# Reading a Binder Against a ParA Family Protein, Residue by Residue

The target is a ParA family protein from Enterobacteriaceae, and the sequence used here may be only one domain of it. ParA proteins are best known as ATPases that help bacteria share out DNA before division.

Target sequence: LVGQRMKSEQISLKESLMASSRVSVSDDSVDGVDRLIYNHCLNKKNLSDFFGKSRVTFTNILSYLEEKEVVGAPIYQNKNHLYTRWDVQKIMDALGYPKYRDHYFSRAIVTQNHKGGTGKSTTSVALAVAAALDLQLNARVLMIEWDPQGSIGSSMIQSVSEDDVFLTAIDAILGIYEENSEYKKYLDSGFSEEEIITNMPFSTHLPNLDVITAFPTDARFKDKYWQCSREERTSLLLRFKEVILPVLKQNYDLIIIDTPPEDSPLIWAADEAADGILVAVSPREYDYASTTDFMLTISERFKQSPSKGDNL

The site on this target combines three kinds of surface. A strand running from about Gly276 to Val281 offers its backbone for pairing. Beside it, a helix presents Thr292, Met295, Leu296 and Ser299, with Phe302 close by. Farther along, Tyr100, Tyr104, Phe105 and Arg107 form an aromatic and positively charged patch.

The binder is a 70-residue miniprotein.

Starting design: MDESKPKFHVIFIDAETGKAVRRVLDRPPTKEEIEEEFERFEDLINGDGEEIDLLSEVKEGDKFIIFLVL

A model of the two together, with the target as the first chain:
């Protein structure tokens, strides 16, 4: 029951992640995808400082963890022992470093821009990457691309097999009503919705950041919405909130939903599910009154959602 | 305030410095409340305003409206 799969190449995300690197790795010795991984490595000093341990104490800890096979040997390059962010996460877990969910509830945040950046959703990506790189936060981050015209989600996926099946958030909303959808084929094969939804995210180059991409066919949500009865429309708007998001929150601490700058039923479904809306604004560059009016529009959407915020 | 009801948090964050203000409400904010909080944010980034304690209690179900000022 494997549908046709899509492959994609990473572009602007790799450049952004390389620019945020804490460890300089020679470009001459690392190519392609491996350079992104190396540029986010931490050395032993970074780690001992982060954990507040002496270099001797921390070296002993690392030796113990290697002996117990919790982590593998570090990468040795340019006379440095380098630890990937995956190694760092294993070390943090082994040492019992607090996780986001030990202190905070899982949150879904819709991101919106007052003035749409042409062809880019840089605020969402910057937020997701920054959260995933923040060792003190120690959060598992999911980015969901909600823009049918967006290409950022597909560019973030680390590797693609021809056998991979990509389901969008909209496929999960609509697929139970569509006779030939890949989502329905999985259900008919005996998978539960929980199993399908849990496996929708794809990994990125960061251990704490996964992604659900979007496709142009997601634009069909608006047409389906207006073709439905009033009762069916309410069900469509609530399905992500009530069925899909709770499953995703089992495994993710911060869910960042990148929405296009339009006012349509597609956006209303995301807003209904969200715990919060984050809006990037530039009052220094734009009309102050216009910016304030846009801020109020966001507040009004909460008041007009099916829940109207009252079930909170 | 009724502690059993979810709260609404209006937050302004300066993207350059990370300075932020937060207002907690027991219902969605009005236009005036958003404008007031934006003015307090402007005072903070210009060095004139008071910081608000961002460590206030946060409960499950609370809603957030976050303005990231570029």
């Amino acid at each position: 029951l494997v549908g046709q799969r899509m492959k994609s190449e990473q572009i602007s995300l790799k450049e952004s992640l390389m620019a945020s690197s804490r460890v300089s790795v020679s470009d001459d010795s690392v190519d392609g995808v491996d350079r992104l991984i190396y540029n986010h490595c931490l050395n032993k000093k970074n780690l001992s400082d982060f954990f507040g341990k002496s270099r001797v104490t921390f070296t002993n800890i690392l030796s113990y963890l290697e002996e117990k096979e919790v982590v593998g040997a570090p990468i040795y390059q340019n006379k440095n022992h380098l630890y990937t962010r995956w190694d760092v996460q294993k070390i943090m877990d082994a040492l019992g470093y607090p996780k986001y969910r030990d202190h905070y509830f899982s949150r879904a945040i819709v991101t919106q821009n007052h003035k749409g950046g042409t062809g880019k959703s840089t605020t969402s990506v910057a937020l997701a990457v920054a959260a995933a790189l923040d060792l003190q936060l120690n959060a598992r981050v999911l980015m969901i691309e909600w823009d049918p015209q967006g290409s950022i989600g597909s560019s973030m996926i680390q590797s693609v097999s021809e056998d991979d099946v990509f389901l969008t958030a909209i496929d999960a909303i609509l697929g139970i009503y569509e006779e030939n959808s890949e989502y329905k084929k999985y259900l008919d094969s005996g998978f539960s919705e929980e199993e399908i939804i849990t496996n929708m995210p794809f990994s990125t180059h960061l251990p704490n950041l996964d992604v659900i991409t979007a496709f142009p066919t997601d634009a069909r949500f608006k047409d389906k919405y207006w073709q439905c009865s009033r009762e069916e429309r309410t069900s469509l708007l609530l399905r992500f909130k009530e069925v899909i998001l709770p499953v995703l929150k089992q495994n993710y601490d911060l869910i960042i939903i990148d929405t296009p700058p339009e006012d349509s039923p597609l956006i209303w479904a995301a807003d209904e599910a969200a715990d919060g809306i984050l809006v990037a604004v530039s009052p220094r560059e734009y009309d102050y009154a216009s910016t304030t009016d846009f801020m109020l529009t966001i507040s009004e959407r909460f008041k007009q959602s099916p829940s109207k915020g009252d079930n909170l | 305030m009724d502690e059993s009801k979810p709260k609404f948090h209006v937050i302004f964050i300066d993207a350059e410095t990370g300075k932020a203000v937060r207002r907690v409400l027991d219902r969605p904010p009005t236009k005036e409340e958003i404008e007031e909080e934006f003015e307090r944010f402007e005072d903070l980034i210009n060095g004139d305003g008071e910081e608000i304690d961002l460590l206030s209690e946060v409960k499950e179900g609370d809603k957030f409206i976050i303005f990231l000022v570029l």

Its third strand, roughly Lys63 to Val69, lined up with the target strand through backbone hydrogen bonds made by the binder's Phe64, Ile66, Leu68 and Leu70. Its first helix placed Lys31, Ile34, Glu35 and Phe38 against the target helix. Every structure and every binding effect below was computed, not measured, so each should be read as a prediction. Each step was tried on the current lead, which at first was this starting design.

## Strand cores and the N-terminal tail

Per the model, Ile13Gln/Val24Ile/Ile65Leu probably left recognition of the target intact, so the starting design remained the current lead. Binder residues 13 and 24 had no steady contact with the target before or after. Residue 65, on the third strand, moved from the target's Ser299 and Phe302 to Ile277. Leucine is as greasy as isoleucine and similar in size, which may be why the change was tolerated. With three swaps made together, their separate effects cannot be told apart.

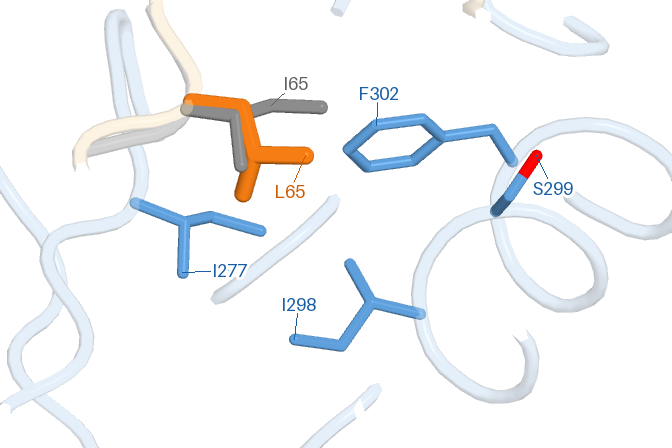
Close-up of Ile65Leu, with the old side chain in gray, the new one in orange and the target's Ile277, Ile298, Ser299 and Phe302 in blue. Each close-up shows one of several predicted models, with close polar atoms joined by dashes; the discussion ignores those that don't recur across predictions.

In silico, the affinity of the Ser4Asn variant was on par with that of the current lead, and the swap was not kept. Binder residue 4 sits in the N-terminal loop and had no steady target contact with either side chain. One small polar group replaced another away from the interface, so little change would be expected.

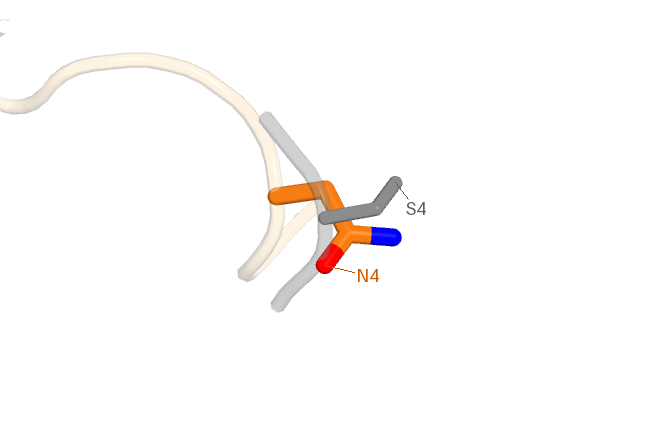
Close-up of Ser4Asn, where no target residue is close enough to be drawn.

## The loops and the edge of the third strand

Under Asp26Lys/Val58Phe/Phe67Ile, the predicted affinity of this binder did not move, and the lead stayed as it was. In the binder's loops, Lys26 gained only a glancing contact with the target's Leu312, while Phe58 lay against Arg107 and its backbone hydrogen-bonded to that residue. On the third strand, Ile67 still met the target's Val279 and Met295, and also reached Thr291. Isoleucine's greasy side chain probably suits that surface much as phenylalanine's does, though the grouped swaps hide any effects that cancelled.

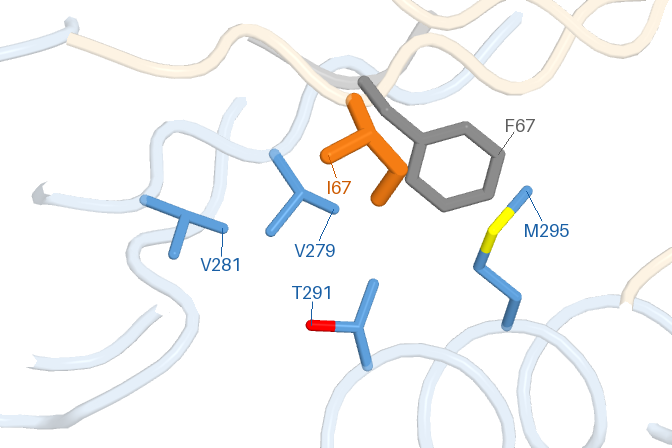
Close-up of Phe67Ile beside the target's Val279, Val281, Thr291 and Met295.

Introduced into the current lead, Pro6Arg/Val58Asp/Leu70Phe produced no net change in predicted binding, and none of the three was carried forward. Arg6 found no steady partner. Asp58 formed a salt bridge with the target's Arg107, as opposite charges readily do, where Val58 had made only slight contact. At the binder's C-terminal end, Phe70 kept its backbone hydrogen bond to Val281 and its contact with Ala280, but its side chain no longer rested on Val281. The contacts do not show why the new salt bridge brought no overall gain.

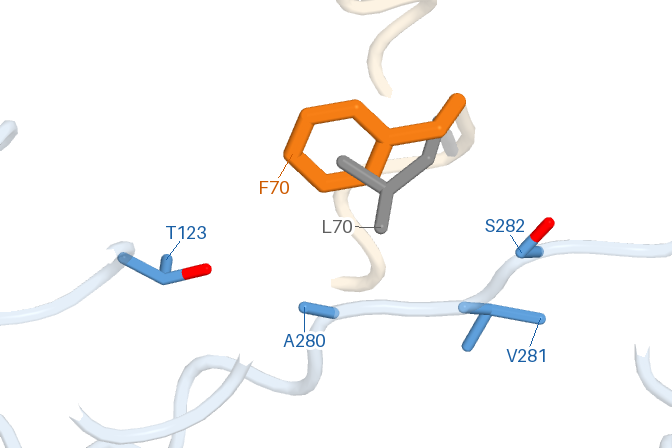
Close-up of Leu70Phe near the target's Thr123, Ala280, Val281 and Ser282.

With Lys63Arg introduced, the predicted affinity of the binder for the target held steady, and Lys63 stayed in the lead. This residue opens the third strand. Lys63 had hydrogen-bonded to the backbone of the target's Ala274 and lain against Asp275 and Phe302; Arg63 made only light contact with Ala274 and Asp275. Both side chains are positively charged, which suits a neighborhood containing Asp275 and may explain why the exchange cost nothing overall.

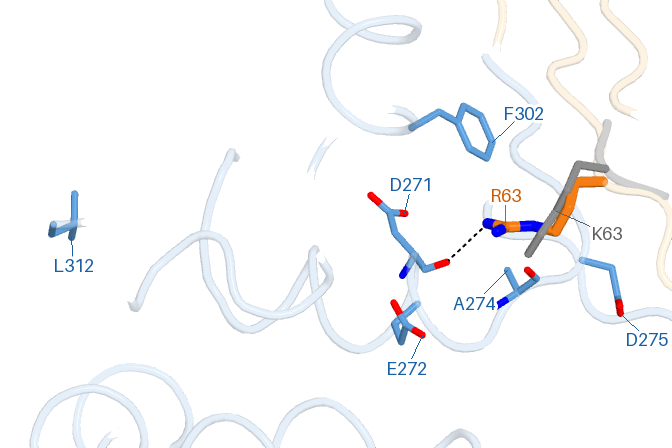
Close-up of Lys63Arg among the target's Asp271, Glu272, Ala274, Asp275, Phe302 and Leu312.

Per the model, Glu60Asp probably left recognition of the target intact, and it was not adopted. Residue 60 lies in the loop just before the third strand, and both versions rested against the target's Phe105. Aspartate is one carbon shorter but carries the same negative charge, so the close match is unsurprising.

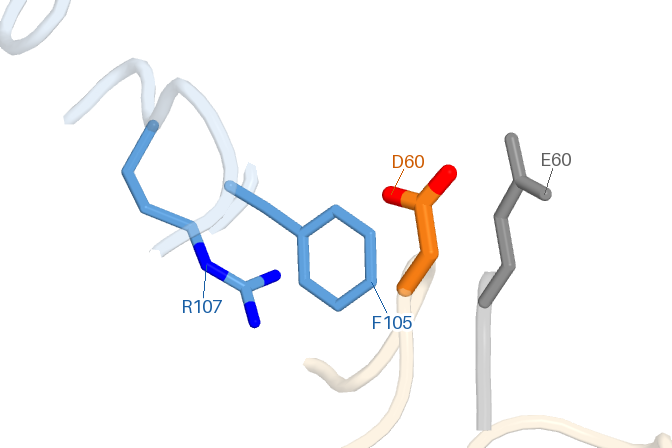
Close-up of Glu60Asp next to the target's Phe105 and Arg107.

## The first helix and its neighbor on the strand

In silico, the affinity of the Lys31Val/Phe38Ile/Ile65Lys variant declined by a large margin relative to the current lead, which therefore went forward unchanged. Before the swaps, binder residues Lys31 and Phe38 touched the target's Leu296 and Tyr288 from the first helix, while Ile65 met Ser299 and Phe302 from the strand. Afterward, the model could not place the binder reliably on the target, so there are no new contacts to interpret. Putting a charged lysine where a greasy side chain had faced Phe302 is one plausible source of trouble, but the three swaps were never separated.

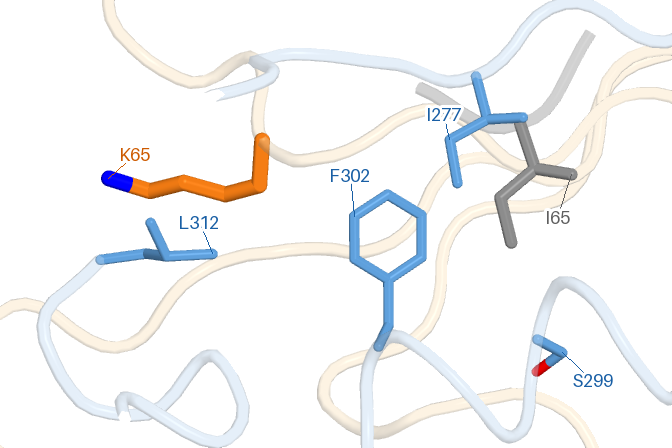
Close-up of Ile65Lys, with the variant laid onto the earlier design's pose beside the target's Ile277, Ser299, Phe302 and Leu312.

Under Lys31Glu, the predicted affinity of this binder did not move, and lysine was retained. Glu31 still reached the target's Leu296 from the binder's helix, and it added a hydrogen bond to Thr292. Reversing the charge was evidently tolerated in the model, perhaps because the polar Thr292 can accommodate either side chain.

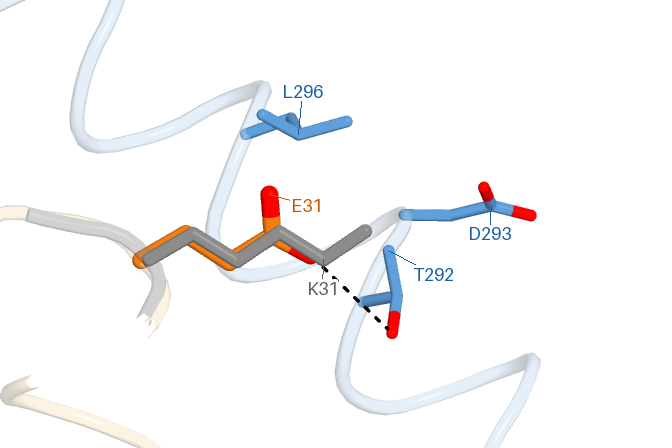
Close-up of Lys31Glu facing the target's Thr292, Asp293 and Leu296.

## The first strand

Introduced into the current lead, Phe8Gln produced no net change in predicted binding, and the lead kept Phe8. Residue 8 is on the binder's first strand, and neither side chain held a steady target contact. Losing the aromatic ring therefore removed no established interaction with the target.

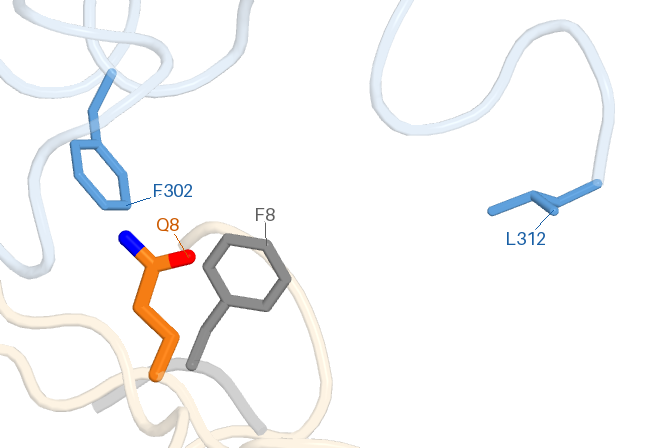
Close-up of Phe8Gln, with the target's Phe302 and Leu312 drawn.

With Phe8Tyr introduced, the predicted affinity of the binder for the target held steady, and again the swap was left behind. Tyrosine keeps the ring and adds a hydroxyl group, yet it too made no steady contact. Together with the glutamine result, this suggests that the position was permissive in the starting pose.

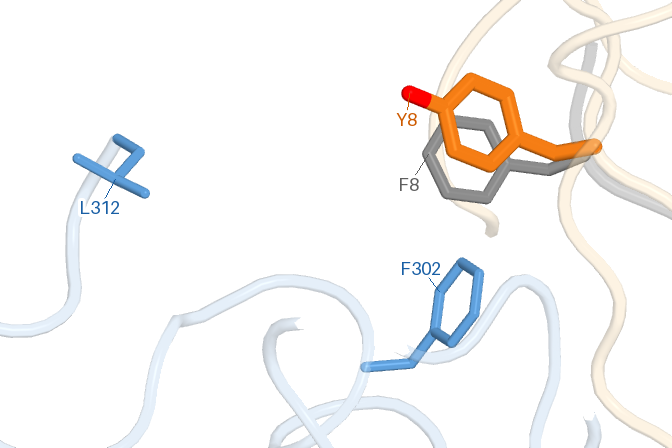
Close-up of Phe8Tyr, with the target's Phe302 and Leu312 drawn.

## The turn before the helix and the loop before the strand

Per the model, Pro29Thr/Lys59Leu/Gly61Ala probably impaired recognition of the target, and by a large margin, so all three were dropped. Pro29, just ahead of the binder's first helix, had made a backbone hydrogen bond to the target's Ser299; Thr29 had no steady contact. In the other loop, Leu59 settled against the target's Tyr100 and Tyr104, and the backbones of both residue 59 and residue 61 hydrogen-bonded to Arg107. Meanwhile the whole pose shifted, and contacts from the binder's Phe12, Pro28 and Glu60 disappeared. The new greasy contacts were evidently not enough to compensate, but the blame cannot be assigned to any one swap.

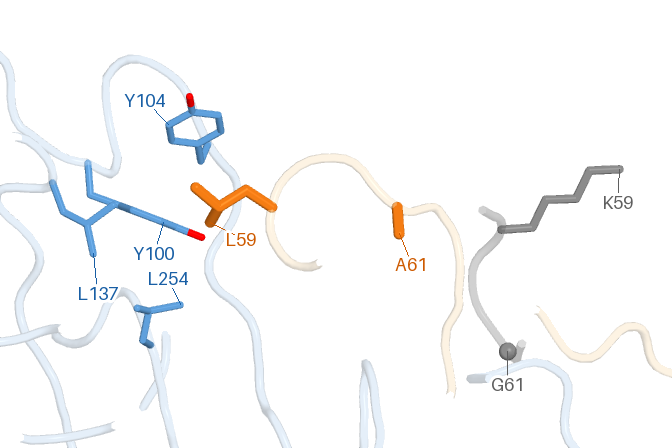
Close-up of Lys59Leu and Gly61Ala, with the old binder laid onto the new pose near the target's Tyr100, Tyr104, Leu137 and Leu254.

## The third strand and its C-terminal end

In silico, the affinity of the Leu68Met variant was on par with that of the current lead, and Leu68 remained. Both side chains lay against the target's Leu278, and residue 68 kept its backbone pairing with Val279 and Val281. Methionine is also greasy and of similar bulk, which fits the lack of change.

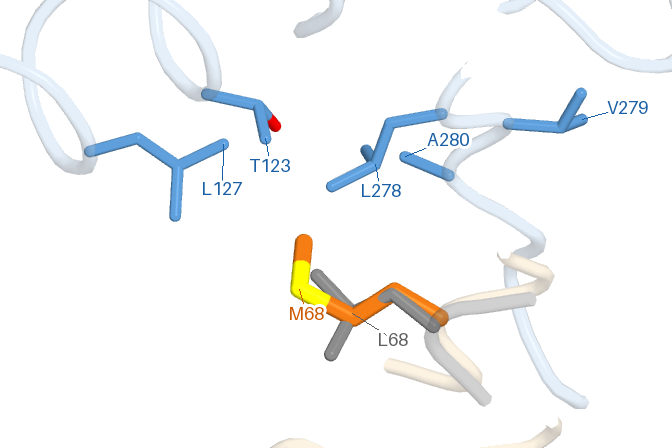
Close-up of Leu68Met near the target's Thr123, Leu127, Leu278, Val279 and Ala280.

Under Leu70Phe, now made alone, the predicted affinity of this binder did not move, and the swap was not retained. As before, Phe70 touched the target's Ala280 and kept the backbone bond to Val281, while side-chain contact with Val281 was lost. A larger greasy group seems to offer no clear advantage here.

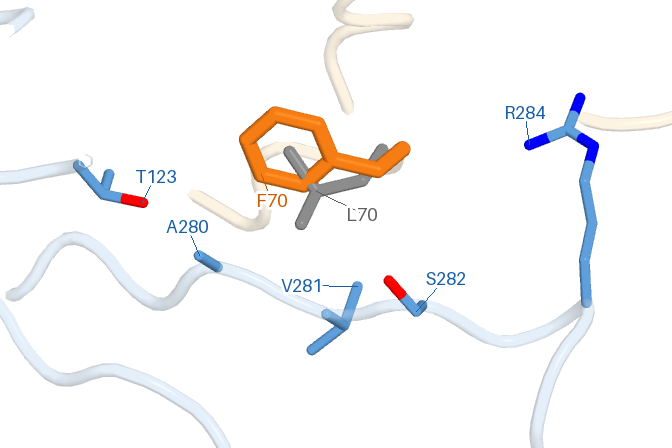
Close-up of Leu70Phe near the target's Thr123, Ala280, Val281, Ser282 and Arg284.

Introduced into the current lead, Ile65Leu produced a plain gain in predicted binding, and the design carrying Leu65 became the new lead. The contacts do not account for this: Ile65 had rested on the target's Ser299 and Phe302, whereas Leu65 made only light contact with Ile277 and Met295. The same swap had appeared earlier with Ile13Gln and Val24Ile without any net gain, so its benefit may depend on what accompanies it.

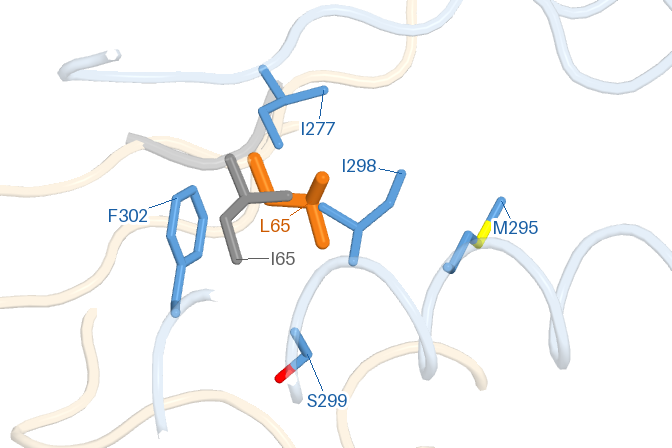
Close-up of Ile65Leu among the target's Ile277, Met295, Ile298, Ser299 and Phe302.

With Lys31Ala/Leu54Ile/Lys63Arg introduced, the predicted affinity of the binder for the target plainly rose, and all three swaps joined Leu65 in the lead. On the helix, Lys31 had formed a salt bridge with the target's Asp293; Ala31 gave that up, lay against Met295 and Leu296, and made a backbone hydrogen bond to Ser299. Residue 54, in a loop, had no steady contact either way. Arg63 hydrogen-bonded to the backbone of Phe302 and rested on its side chain. The small alanine may have let the helix sit more closely, but the gain belongs to the group, especially since Lys63Arg alone had been neutral in the starting design.

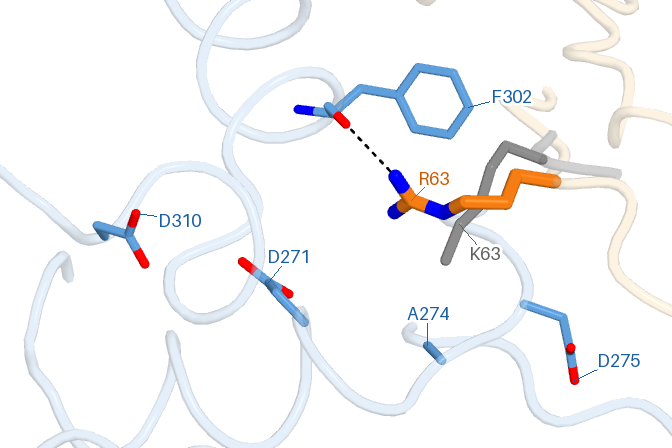
Close-up of Lys63Arg among the target's Asp271, Ala274, Asp275, Phe302 and Asp310.

Per the model, Leu70Gln probably enhanced recognition of the target, again by a plain margin, and Gln70 was carried forward. The binder's last residue kept its backbone hydrogen bond to the target's Val281 but lost its side-chain contact there. Elsewhere the pose shifted, bringing the binder's Pro6 to Asn311, Pro28 to Phe302 and Leu55 to Tyr100. A polar side chain may suit this thinly packed end better than a greasy one, although the contacts do not settle the matter.

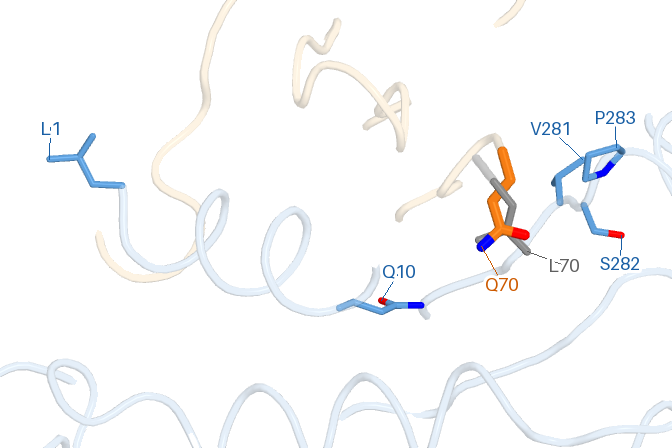
Close-up of Leu70Gln near the target's Leu1, Gln10, Val281, Ser282 and Pro283.

## The complete interface

The last lead was also the overall best, with a predicted affinity far above that of the starting design. It carries Lys31Ala, Leu54Ile, Lys63Arg, Ile65Leu and Leu70Gln.

Final design: MDESKPKFHVIFIDAETGKAVRRVLDRPPTAEEIEEEFERFEDLINGDGEEIDILSEVKEGDRFLIFLVQ

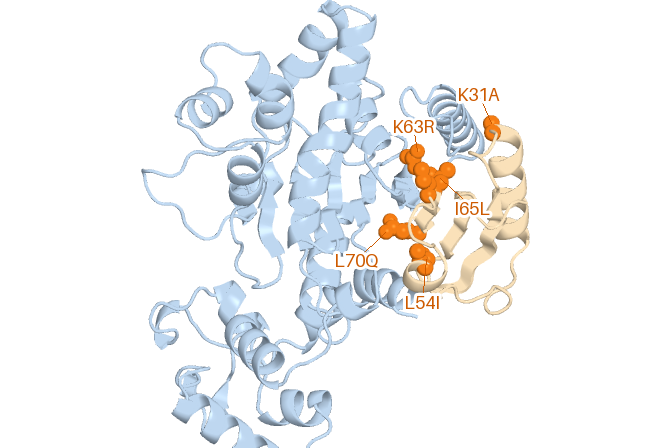
The whole final complex, with the target in pale blue, the binder in pale orange and the side chains that differ from the start as orange spheres.

## What this target wants from a binder

The predictions favor a binder strand that pairs with the target's backbone from Asp275 to Val281. In the final model, binder residues 64, 66, 68 and 70 carry that pairing. Greasy side chains suit positions 66 to 68; methionine matched leucine at 68, and isoleucine appeared at 67 in a neutral group. At 65, leucine is the best-supported choice, while lysine appeared only in a group that failed badly and is best treated with caution. At 70, glutamine helped the later lead, whereas phenylalanine was neutral in the starting design.

At position 63, a positive charge fits a region that includes the target's Asp271 and Asp275. Arginine is reasonable, though its own contribution remains unproven. On the helix, a compact alanine at 31 was part of a successful group, and glutamate was neutral on its own. Ile34 and Phe38 provide greasy contact with Met295, and replacing Phe38 with isoleucine has been modelled only within the group that failed.

Around the target's Phe105 and Arg107, an acidic residue at 60 is suitable, and either acid served equally well. Position 58 accepted phenylalanine or aspartate within neutral groups. The predictions advise against changing Pro29, Lys59 and Gly61 together, since that combination lost both the established pose and much of the expected affinity. The broader lesson is to protect the strand pairing and the helix's greasy face first, and to remember that a new contact does not guarantee a predicted gain.